The target is the ribonuclease P protein component from Coriobacteriia.

Target sequence: MQTIKSHQDFERVFTQGKRLNHPLIRMVICDCVSEGDPARVAFAAAKRLGNAVVRNRSKRVLREAARSCQLPIEGREIILFATPRTRSASPEEMREALQTLLRRARVAAPSARS

Starting antibody Fv, numbered sequentially along each chain: VH: QVQLQESGPGLVKPSETLSLTCTVSGGSVLKKNVLLGWIRQPPGKGLEWIGSITYSQNTQYNPSLKSRVTISVDTSKNQFSLKMNSMTAADTAVYYCARRDFKRSPSSSSPSGQDKDYWGQGTLVTVSS VL: QSALTQPPSVSGAPGQRVAISCTGSSAFIDFDFFVHWYQQLPRTAPKLLIYGNDGRQSGVPDRFSGSQSGTSASLVITGLQPEDEADYFCQSLLFFEFEEVFGTGTKVTVL

Computed backbone of the complex, before any changes:
């Protein structure tokens, strides 16, 4: 899974993207700048969520949800933000939350995965 | 090469609506990595962000001004605009339009000069009866 | 209201080093603190000097540098020149609120 790594790319996606909220995930999604640019996803956990252990667990939960929804999405760049509830959500709850956000962003849902 | 120019009235009466337009030349306002914004500076004071708008018409506003501000884009004229209602003497300032072109190099190894920032020359708006 | 605090003024003789701090509240550091630096010469529009803490814009002399640590960012001017006399502003984004904030501004005086 290719990730957003530079300050400039993170800030660009954050400022340009459509913002969608769910109690378990906040999402920002935008189009790639140029045709052929790699689709990417980033996982973010604010310092107010807790210490490094809490934040790393929250990011792991987000990565698992992204994998289950087959992120990244071609032509798109996405940032997924943890909420205070992210670290305690079941895999099924997280998958459903992310599917809901992708539907609100008008992205075709991928086939279900086991 | 991209240039921005503000236009609009220099004098506004209290309680009236300010309407400013920024004309962009040398680059389209409708591009995926363009951020357009308005900033003001009261005489002798610092810079205050008013708000911004993206190519997809997502807007963000300074919360202290949000109730009276609208930013919009006219792609046919390659312009974007600021409308601010209920002007008071406290709103007297130089108003700047600004544009940021976000760039991404495939290499991601060129940190200097990747983004470009463009400002208009500014226009003084005085609110006086 | 969240603010980016700068010293009101700093001064130095030609050739000397000056540093300008930019300090944000915890709201600015929920993620990584990203700070941009602007120079404003008298009666002109601001000009971007440093993007993303330390990214020098094209045409900006090497004597300008930026850095960040924790809740604070710094703009350093080494080898101070008379033409560096200006107002300097930091700027950052409140990610949670999606709000852009300018610092309080610093006047640099060349003695």
């Amino acid at each position: 899974m290719q990730t957003i790594k530079s300050h400039q790319d993170f800030e660009r996606v954050f400022t340009q993207g459509k913002r969608l909220n769910h109690p378990l995930i906040r999402m920002v999604i935008c189009d790639c700048v140029s045709e052929g640019d790699p689709a990417r996803v980033a996982f973010a956990a604010a310092k107010r969520l807790g210490n490094a252990v809490v934040r790393n667990r929250s990011k792991r939960v987000l990565r698992e949800a992204a994998r289950s929804c087959q992120l990244p999405i071609e032509g798109r760049e996405i940032i997924l933000f943890a909420t205070p509830r992210t670290r305690s959500a079941s895999p099924e709850e997280m998958r459903e939350a992310l599917q809901t956000l992708l539907r609100r962003a008008r992205v075709a849902a991928p086939s279900a995965r086991s | 090469q991209v240039q921005l120019q503000e236009s609009g009235p220099g004098l506004v009466k209290p309680s009236e609506t300010l309407s400013l337009t920024c004309t962009v030349s040398g680059g389209s306002v409708l591009k995926k990595n363009v951020l357009l914004g308005w900033i003001r500076q009261p005489p002798g004071k610092g810079l205050e962000w008013i708000g911004s708008i993206t190519y997809s018409q997502n807007t963000q506003y300074n919360p202290s001004l949000k109730s009276r501000v609208t930013i919009s884009v006219d792609t046919s004229k390659n312009q974007f605009s600021l409308k601010m209602n209920s002007m008071t003497a406290a709103d007297t300032a130089v108003y700047y339009c600004a544009r940021r072109d976000f760039k991404r190099s495939p290499s991601s190894s060129s940190p200097s000069g990747q983004d470009k920032d463009y400002w208009g020359q500014g226009t003084l708006v005085t609110v006086s009866s | 209201q969240s603010a980016l605090t700068q010293p009101p003024s700093v001064s130095g003789a030609p050739g000397q080093r000056v540093a300008i701090s930019c300090t944000g509240s915890s709201a600015f550091i929920d993620f990584d603190f990203f700070v941009h630096w602007y120079q404003q010469l008298p009666r002109t529009a601001p000009k971007l000097l440093i993007y993303g803490n330390d990214g020098r814009q094209s045409g900006v002399p090497d004597r300008f540098s930026g850095s960040q640590s924790g809740t604070s960012a710094s703009l350093v001017i080494t080898g101070l020149q008379p033409e560096d006399e200006a107002d300097y502003f930091c700027q950052s984004l409140l990610f949670f609120e999606f709000e852009e904030v300018f610092g309080t501004g610093t006047k640099v005086t060349v003695l």

All structures and outcomes here are computed predictions, not experimental measurements.

## Mutant 1: light F98W

Light Phe98 in CDR-L3 rests against target Phe14 and Arg19. Its replacement by tryptophan is predicted to be tolerated, without gain, and is not kept. The larger ring retains both partners and reaches target Thr15, but that extra surface appears to add little.

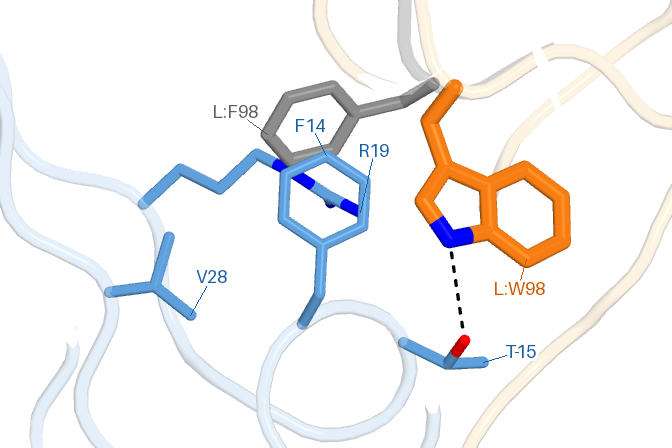
Light F98W near target Phe14, Thr15 and Arg19, with the old side chain gray, the new one orange and target residues blue. Only one of the repeated predictions is pictured each time, with dashes for its possible hydrogen bonds; some don't hold up in repeat predictions, and the text doesn't count them.

## Mutant 2: heavy R104S

Heavy Arg104 in CDR-H3 has no persistent target contact. With serine there, the design is equivalent by the score, so arginine stays. Serine only grazes target Asp9, and the long, charged side chain seems dispensable in this setting.

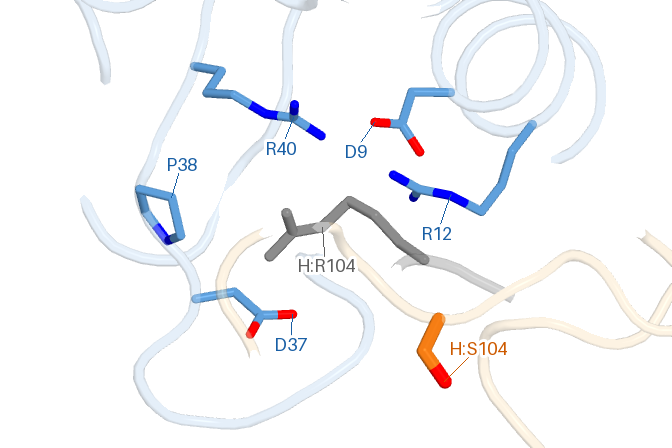
Heavy R104S near target Asp9, Arg12 and Asp37.

## Mutant 3: heavy V34Y and light F96W

Heavy Val34 in CDR-H1 hydrogen-bonds through its backbone to target Gln16, while light Phe96 in CDR-L3 lies against target Arg26. Replacing both leaves predicted stability about the same, and neither change is kept. Tyrosine preserves the backbone bond, which needs no particular side chain. Tryptophan adds target Phe81, perhaps offset by losses elsewhere, including the bond from heavy Tyr55 to target Asp31.

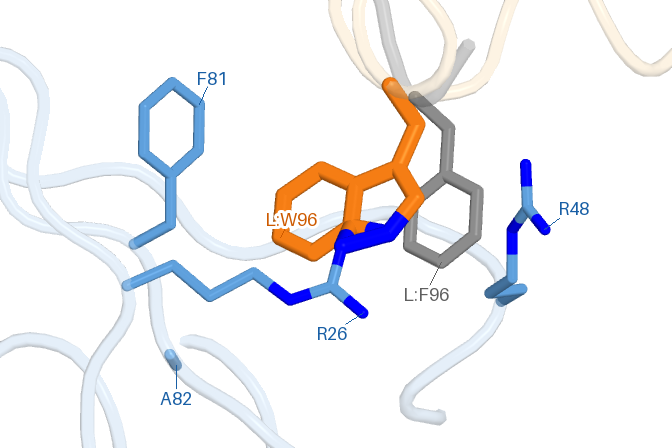
Light F96W near target Arg26, Arg48 and Phe81.

## Mutant 4: heavy L35I and light F31T

Heavy Leu35 in CDR-H1 brushes target Gln16, and light Phe31 in CDR-L1 covers target Ala44, Ala45, Ala46 and Phe81. The paired replacements are predicted to be neutral and are set aside. Threonine gives up most of that patch, while isoleucine meets target Thr15 and neighboring heavy residues gain hydrogen bonds. These changes may cancel.

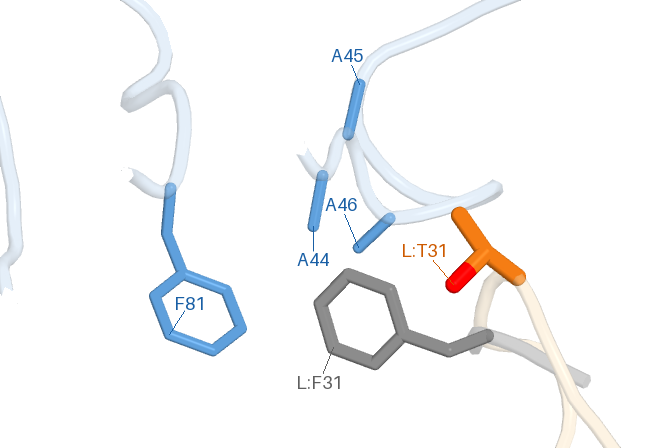
Light F31T near target Ala44, Ala45, Ala46 and Phe81.

## Mutant 5: light F98L

Leucine replaces the light Phe98 ring that lies against target Phe14 and Arg19. The mutant is expected to be a weaker binder and is dropped. Leucine touches the same two residues, so the contacts offer no clear explanation. Among uncharged side chains, a flat ring may fit here better than a branched one.

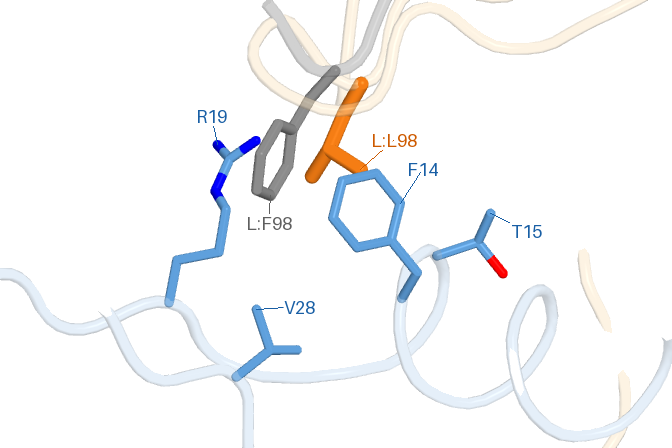
Light F98L near target Phe14 and Arg19.

## Mutant 6: light D32R

Light Asp32 in CDR-L1 makes no lasting contact with the target. Arginine in its place is predicted to stabilize the complex, and this becomes the best design so far. It lightly touches target Lys5, Ser6 and His7, while heavy Tyr55 gains contacts with target Gln16 and Asp31. Longer reach may help, though such faint contact leaves the cause uncertain.

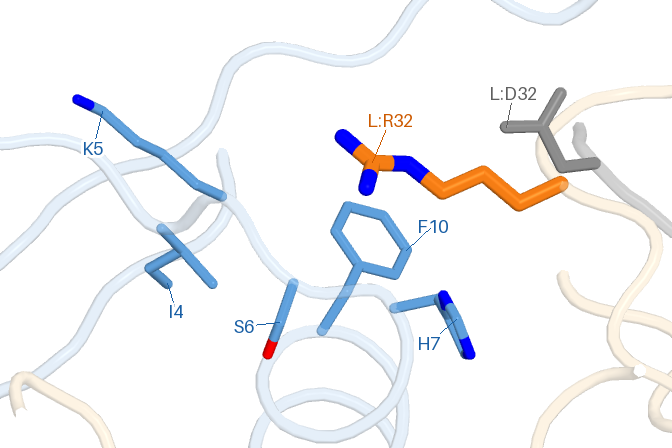
Light D32R near target Lys5, Ser6 and His7.

## Mutant 7: heavy K103H

Heavy Lys103 in CDR-H3 skims target Ser6, Gln8, Asp9 and Arg12. The histidine mutant is level by the score with the best design so far and is not adopted. Histidine is just as loosely engaged, suggesting that neither residue contributes much.

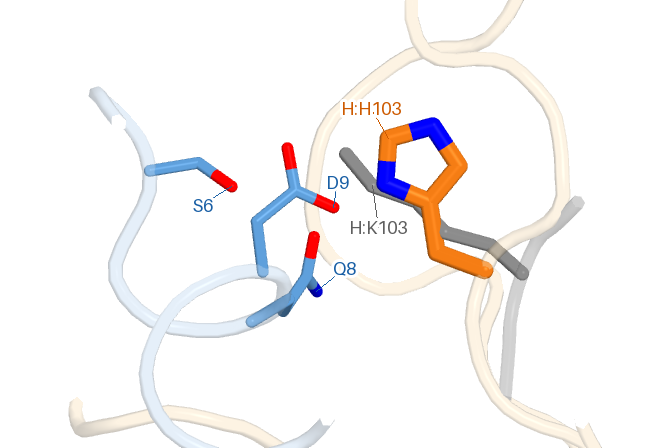
Heavy K103H near target Ser6, Gln8 and Asp9.

## Mutant 8: light F96W

In the best design so far, light Phe96 sits against target Ala46 and Arg48. Tryptophan, now tried alone, is predicted to be tolerated but no better, so phenylalanine remains. The new ring contacts target Arg26, Arg48 and Phe81, apparently trading one patch for a comparable one.

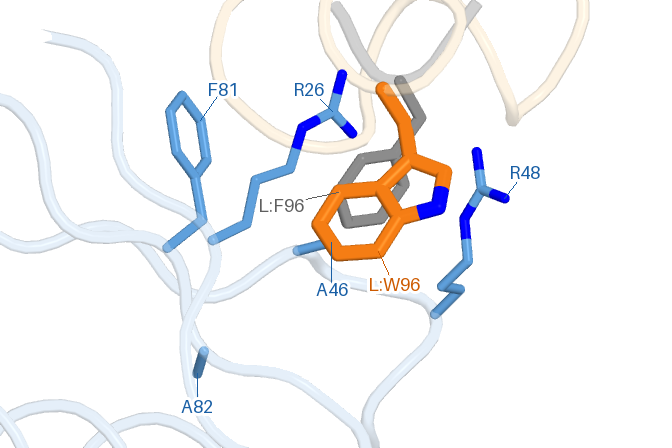
Light F96W near target Arg26, Ala46, Arg48 and Phe81.

## Mutant 9: heavy F102R

Heavy Phe102 in CDR-H3 nestles against Arg12, Thr15 and Gln16 on a target helix. Its replacement by arginine is predicted to be severely damaging and is rejected. The mutant cannot be placed reliably on the target, so its contacts are unknown. Lost ring packing is a plausible cause, possibly compounded by positive charge beside target Arg12.

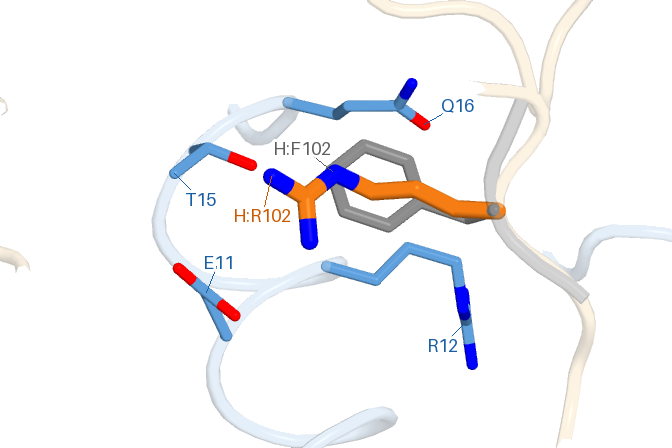
Heavy F102R near target Arg12, Thr15 and Gln16.

## Mutant 10: heavy T54L and heavy R104Y

Heavy Thr54 in CDR-H2 contacts target Gln16, and heavy Arg104 now grazes target Val33 and Ser34. The double mutant is far inferior by the score and is discarded. Tyrosine lies against target Arg12, Val33 and Asp37, hydrogen-bonding to the last. Leucine meets target Thr15, while heavy Tyr55 loses its hold on target Gln16 and Asp31. A disturbed CDR-H2 may be responsible, but neither replacement is tested alone.

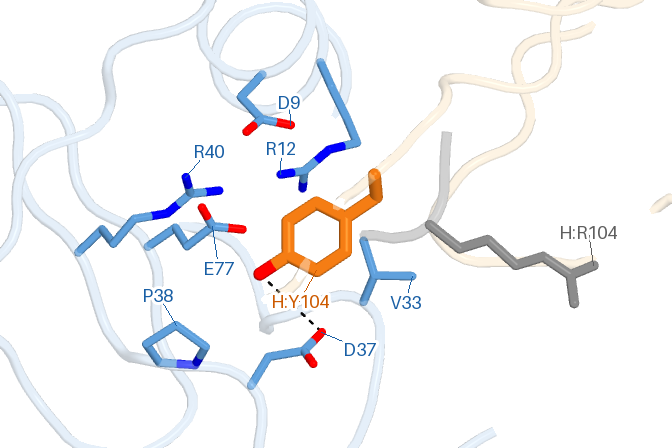
Heavy R104Y near target Arg12, Val33 and Asp37.

## Mutant 11: heavy Q60D and light H36Y

Heavy Gln60 in CDR-H2 hydrogen-bonds to target Arg19, as light His36 in CDR-L1 does to target Glu11. Together the replacements are predicted to destabilize the complex and are not kept. Aspartate forms a salt bridge with Arg19 and tyrosine still bonds to Glu11, but light Phe31 leaves target Ala45 and Ala46. The bulkier tyrosine might displace its loop, although either replacement could be the cause.

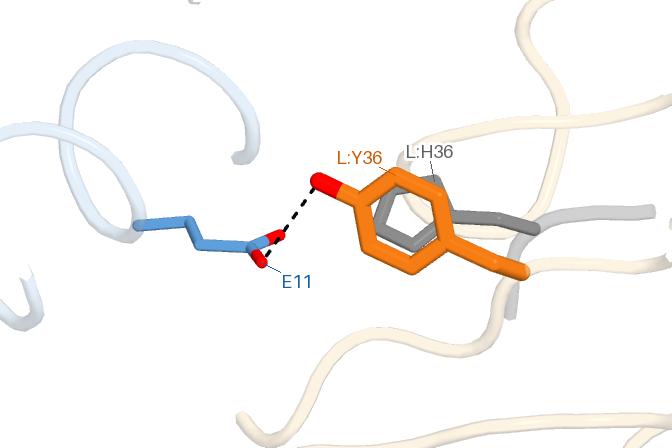
Light H36Y near target Glu11.

## Mutant 12: heavy K103R and light F98D

Heavy Lys103 sits loosely by target Ser6, Gln8, Asp9 and Arg12, and light Phe98 leans on target Phe14 and Arg19. This pair of replacements is predicted to be advantageous, and both join light D32R in the best design so far. Heavy Arg103 hydrogen-bonds to Ser6 and Gln8 and forms a salt bridge with Asp9, while light Asp98 forms one with Arg19. Complementary charge probably helps, though the credit cannot be divided.

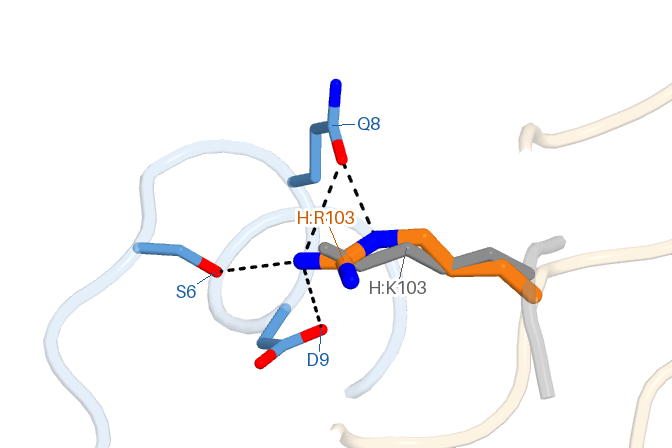
Heavy K103R near target Ser6, Gln8 and Asp9.

## Mutant 13: light I29D

Light Ile29 in CDR-L1 only just reaches target Lys47. The aspartate mutant is expected to be a stronger binder and is carried forward. Aspartate settles against target Ala46 and Lys47 and hydrogen-bonds to the Lys47 backbone, which an isoleucine side chain cannot do. That bond may explain the gain, along with a new salt bridge between heavy Lys32 and target Asp31.

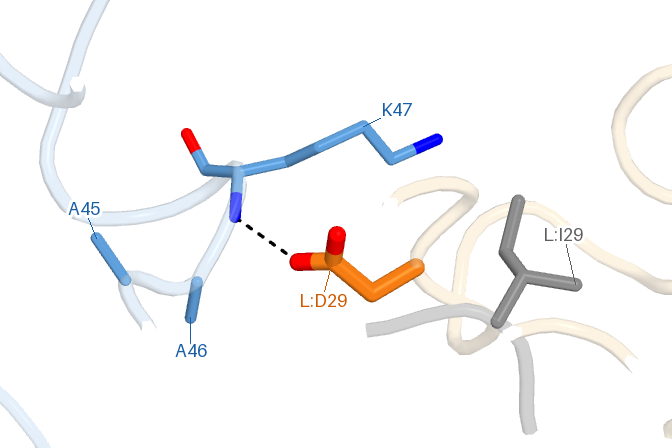
Light I29D near target Ala46 and Lys47.

## Mutant 14: heavy T54I

Heavy Thr54 now has only glancing contact with target Thr15 and Gln16. Isoleucine leaves predicted binding essentially unchanged, so threonine stays. The new side chain rests on Gln16. It branches close to the backbone as threonine does, which may let it fit similarly.

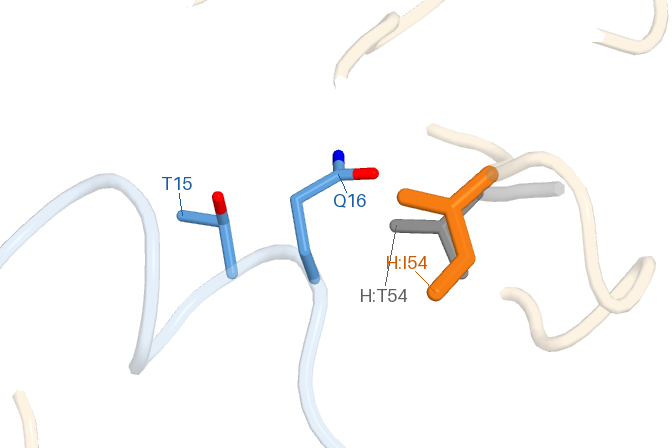
Heavy T54I near target Thr15 and Gln16.

## Mutant 15: light R32W

Light Arg32 by now hydrogen-bonds to the backbone of target Ile4, Lys5 and Ser6 and lies along His7 and Phe10. Tryptophan is predicted to destabilize the complex greatly and is rejected. Its ring contacts target Phe10 and Ala44, the backbone bonds disappear, and the antibody shifts position. Hydrophobic bulk apparently cannot substitute for arginine's hydrogen-bond donors.

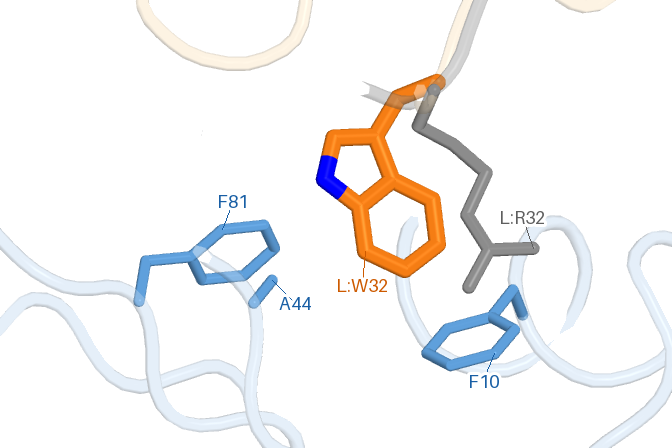
Light R32W near target Phe10, Ala44 and Phe81, with the old binder laid onto the new pose.

## Mutant 16: heavy F102L

Heavy Phe102 spans target Glu11, Arg12, Thr15 and Gln16. With leucine there, the design is expected to be a much weaker binder, and phenylalanine is retained. Leucine keeps all but Glu11, while nearby heavy Arg104 and Ser105 lose packing against the target. Since arginine also fares poorly here, the ring's shape probably matters beyond its hydrophobicity.

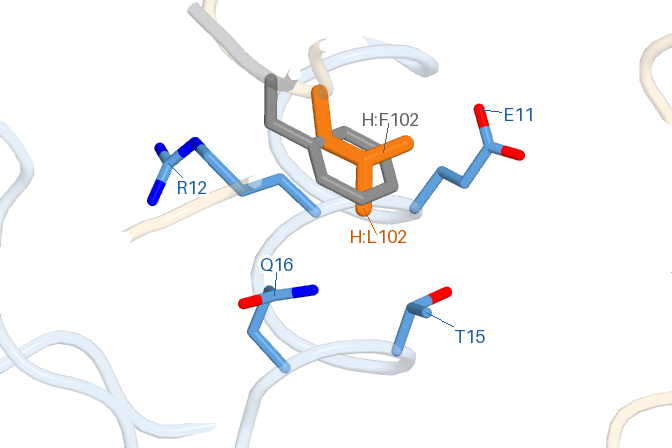
Heavy F102L near target Glu11, Arg12, Thr15 and Gln16.

## The resulting design

The best design overall carries light I29D, light D32R, light F98D and heavy K103R, and is far superior to the start by the score.

Final sequence: VH: QVQLQESGPGLVKPSETLSLTCTVSGGSVLKKNVLLGWIRQPPGKGLEWIGSITYSQNTQYNPSLKSRVTISVDTSKNQFSLKMNSMTAADTAVYYCARRDFRRSPSSSSPSGQDKDYWGQGTLVTVSS VL: QSALTQPPSVSGAPGQRVAISCTGSSAFDDFRFFVHWYQQLPRTAPKLLIYGNDGRQSGVPDRFSGSQSGTSASLVITGLQPEDEADYFCQSLLFFEDEEVFGTGTKVTVL

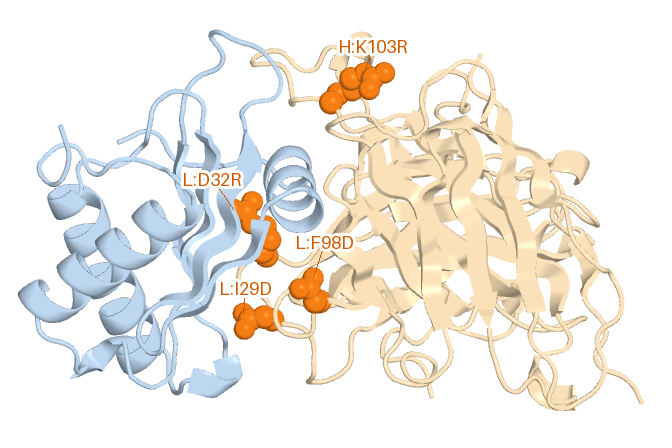
The final complex, with the target pale blue, the binder pale orange and side chains that differ from the start as orange spheres.

The predictions favor aromatic packing along the target helix from His7 to Gln16. Heavy Phe102 is the clearest case, while light Phe34 and Phe95 also cover this helix but are untested. Light position 32 favors arginine, whose long side chain donates hydrogen bonds to the target backbone from Ile4 to Ser6.

Around this core, the predictions favor polar side chains with specific partners. Light Asp29 bonds to the backbone of target Lys47, and light Asp98 pairs with target Arg19. The latter is supported only together with heavy Arg103, which in the final model keeps just a backbone hydrogen bond to target Gln8.

Larger rings at light positions 96 and 98 bring no predicted gain. The changes to avoid are arginine or leucine at heavy 102, tryptophan at light 32, leucine at light 98, heavy T54L with heavy R104Y, and heavy Q60D with light H36Y. Overall, the predictions favor keeping the heavy Phe102 ring and the light Arg32 hydrogen bonds intact while matching the charges and exposed backbone around them.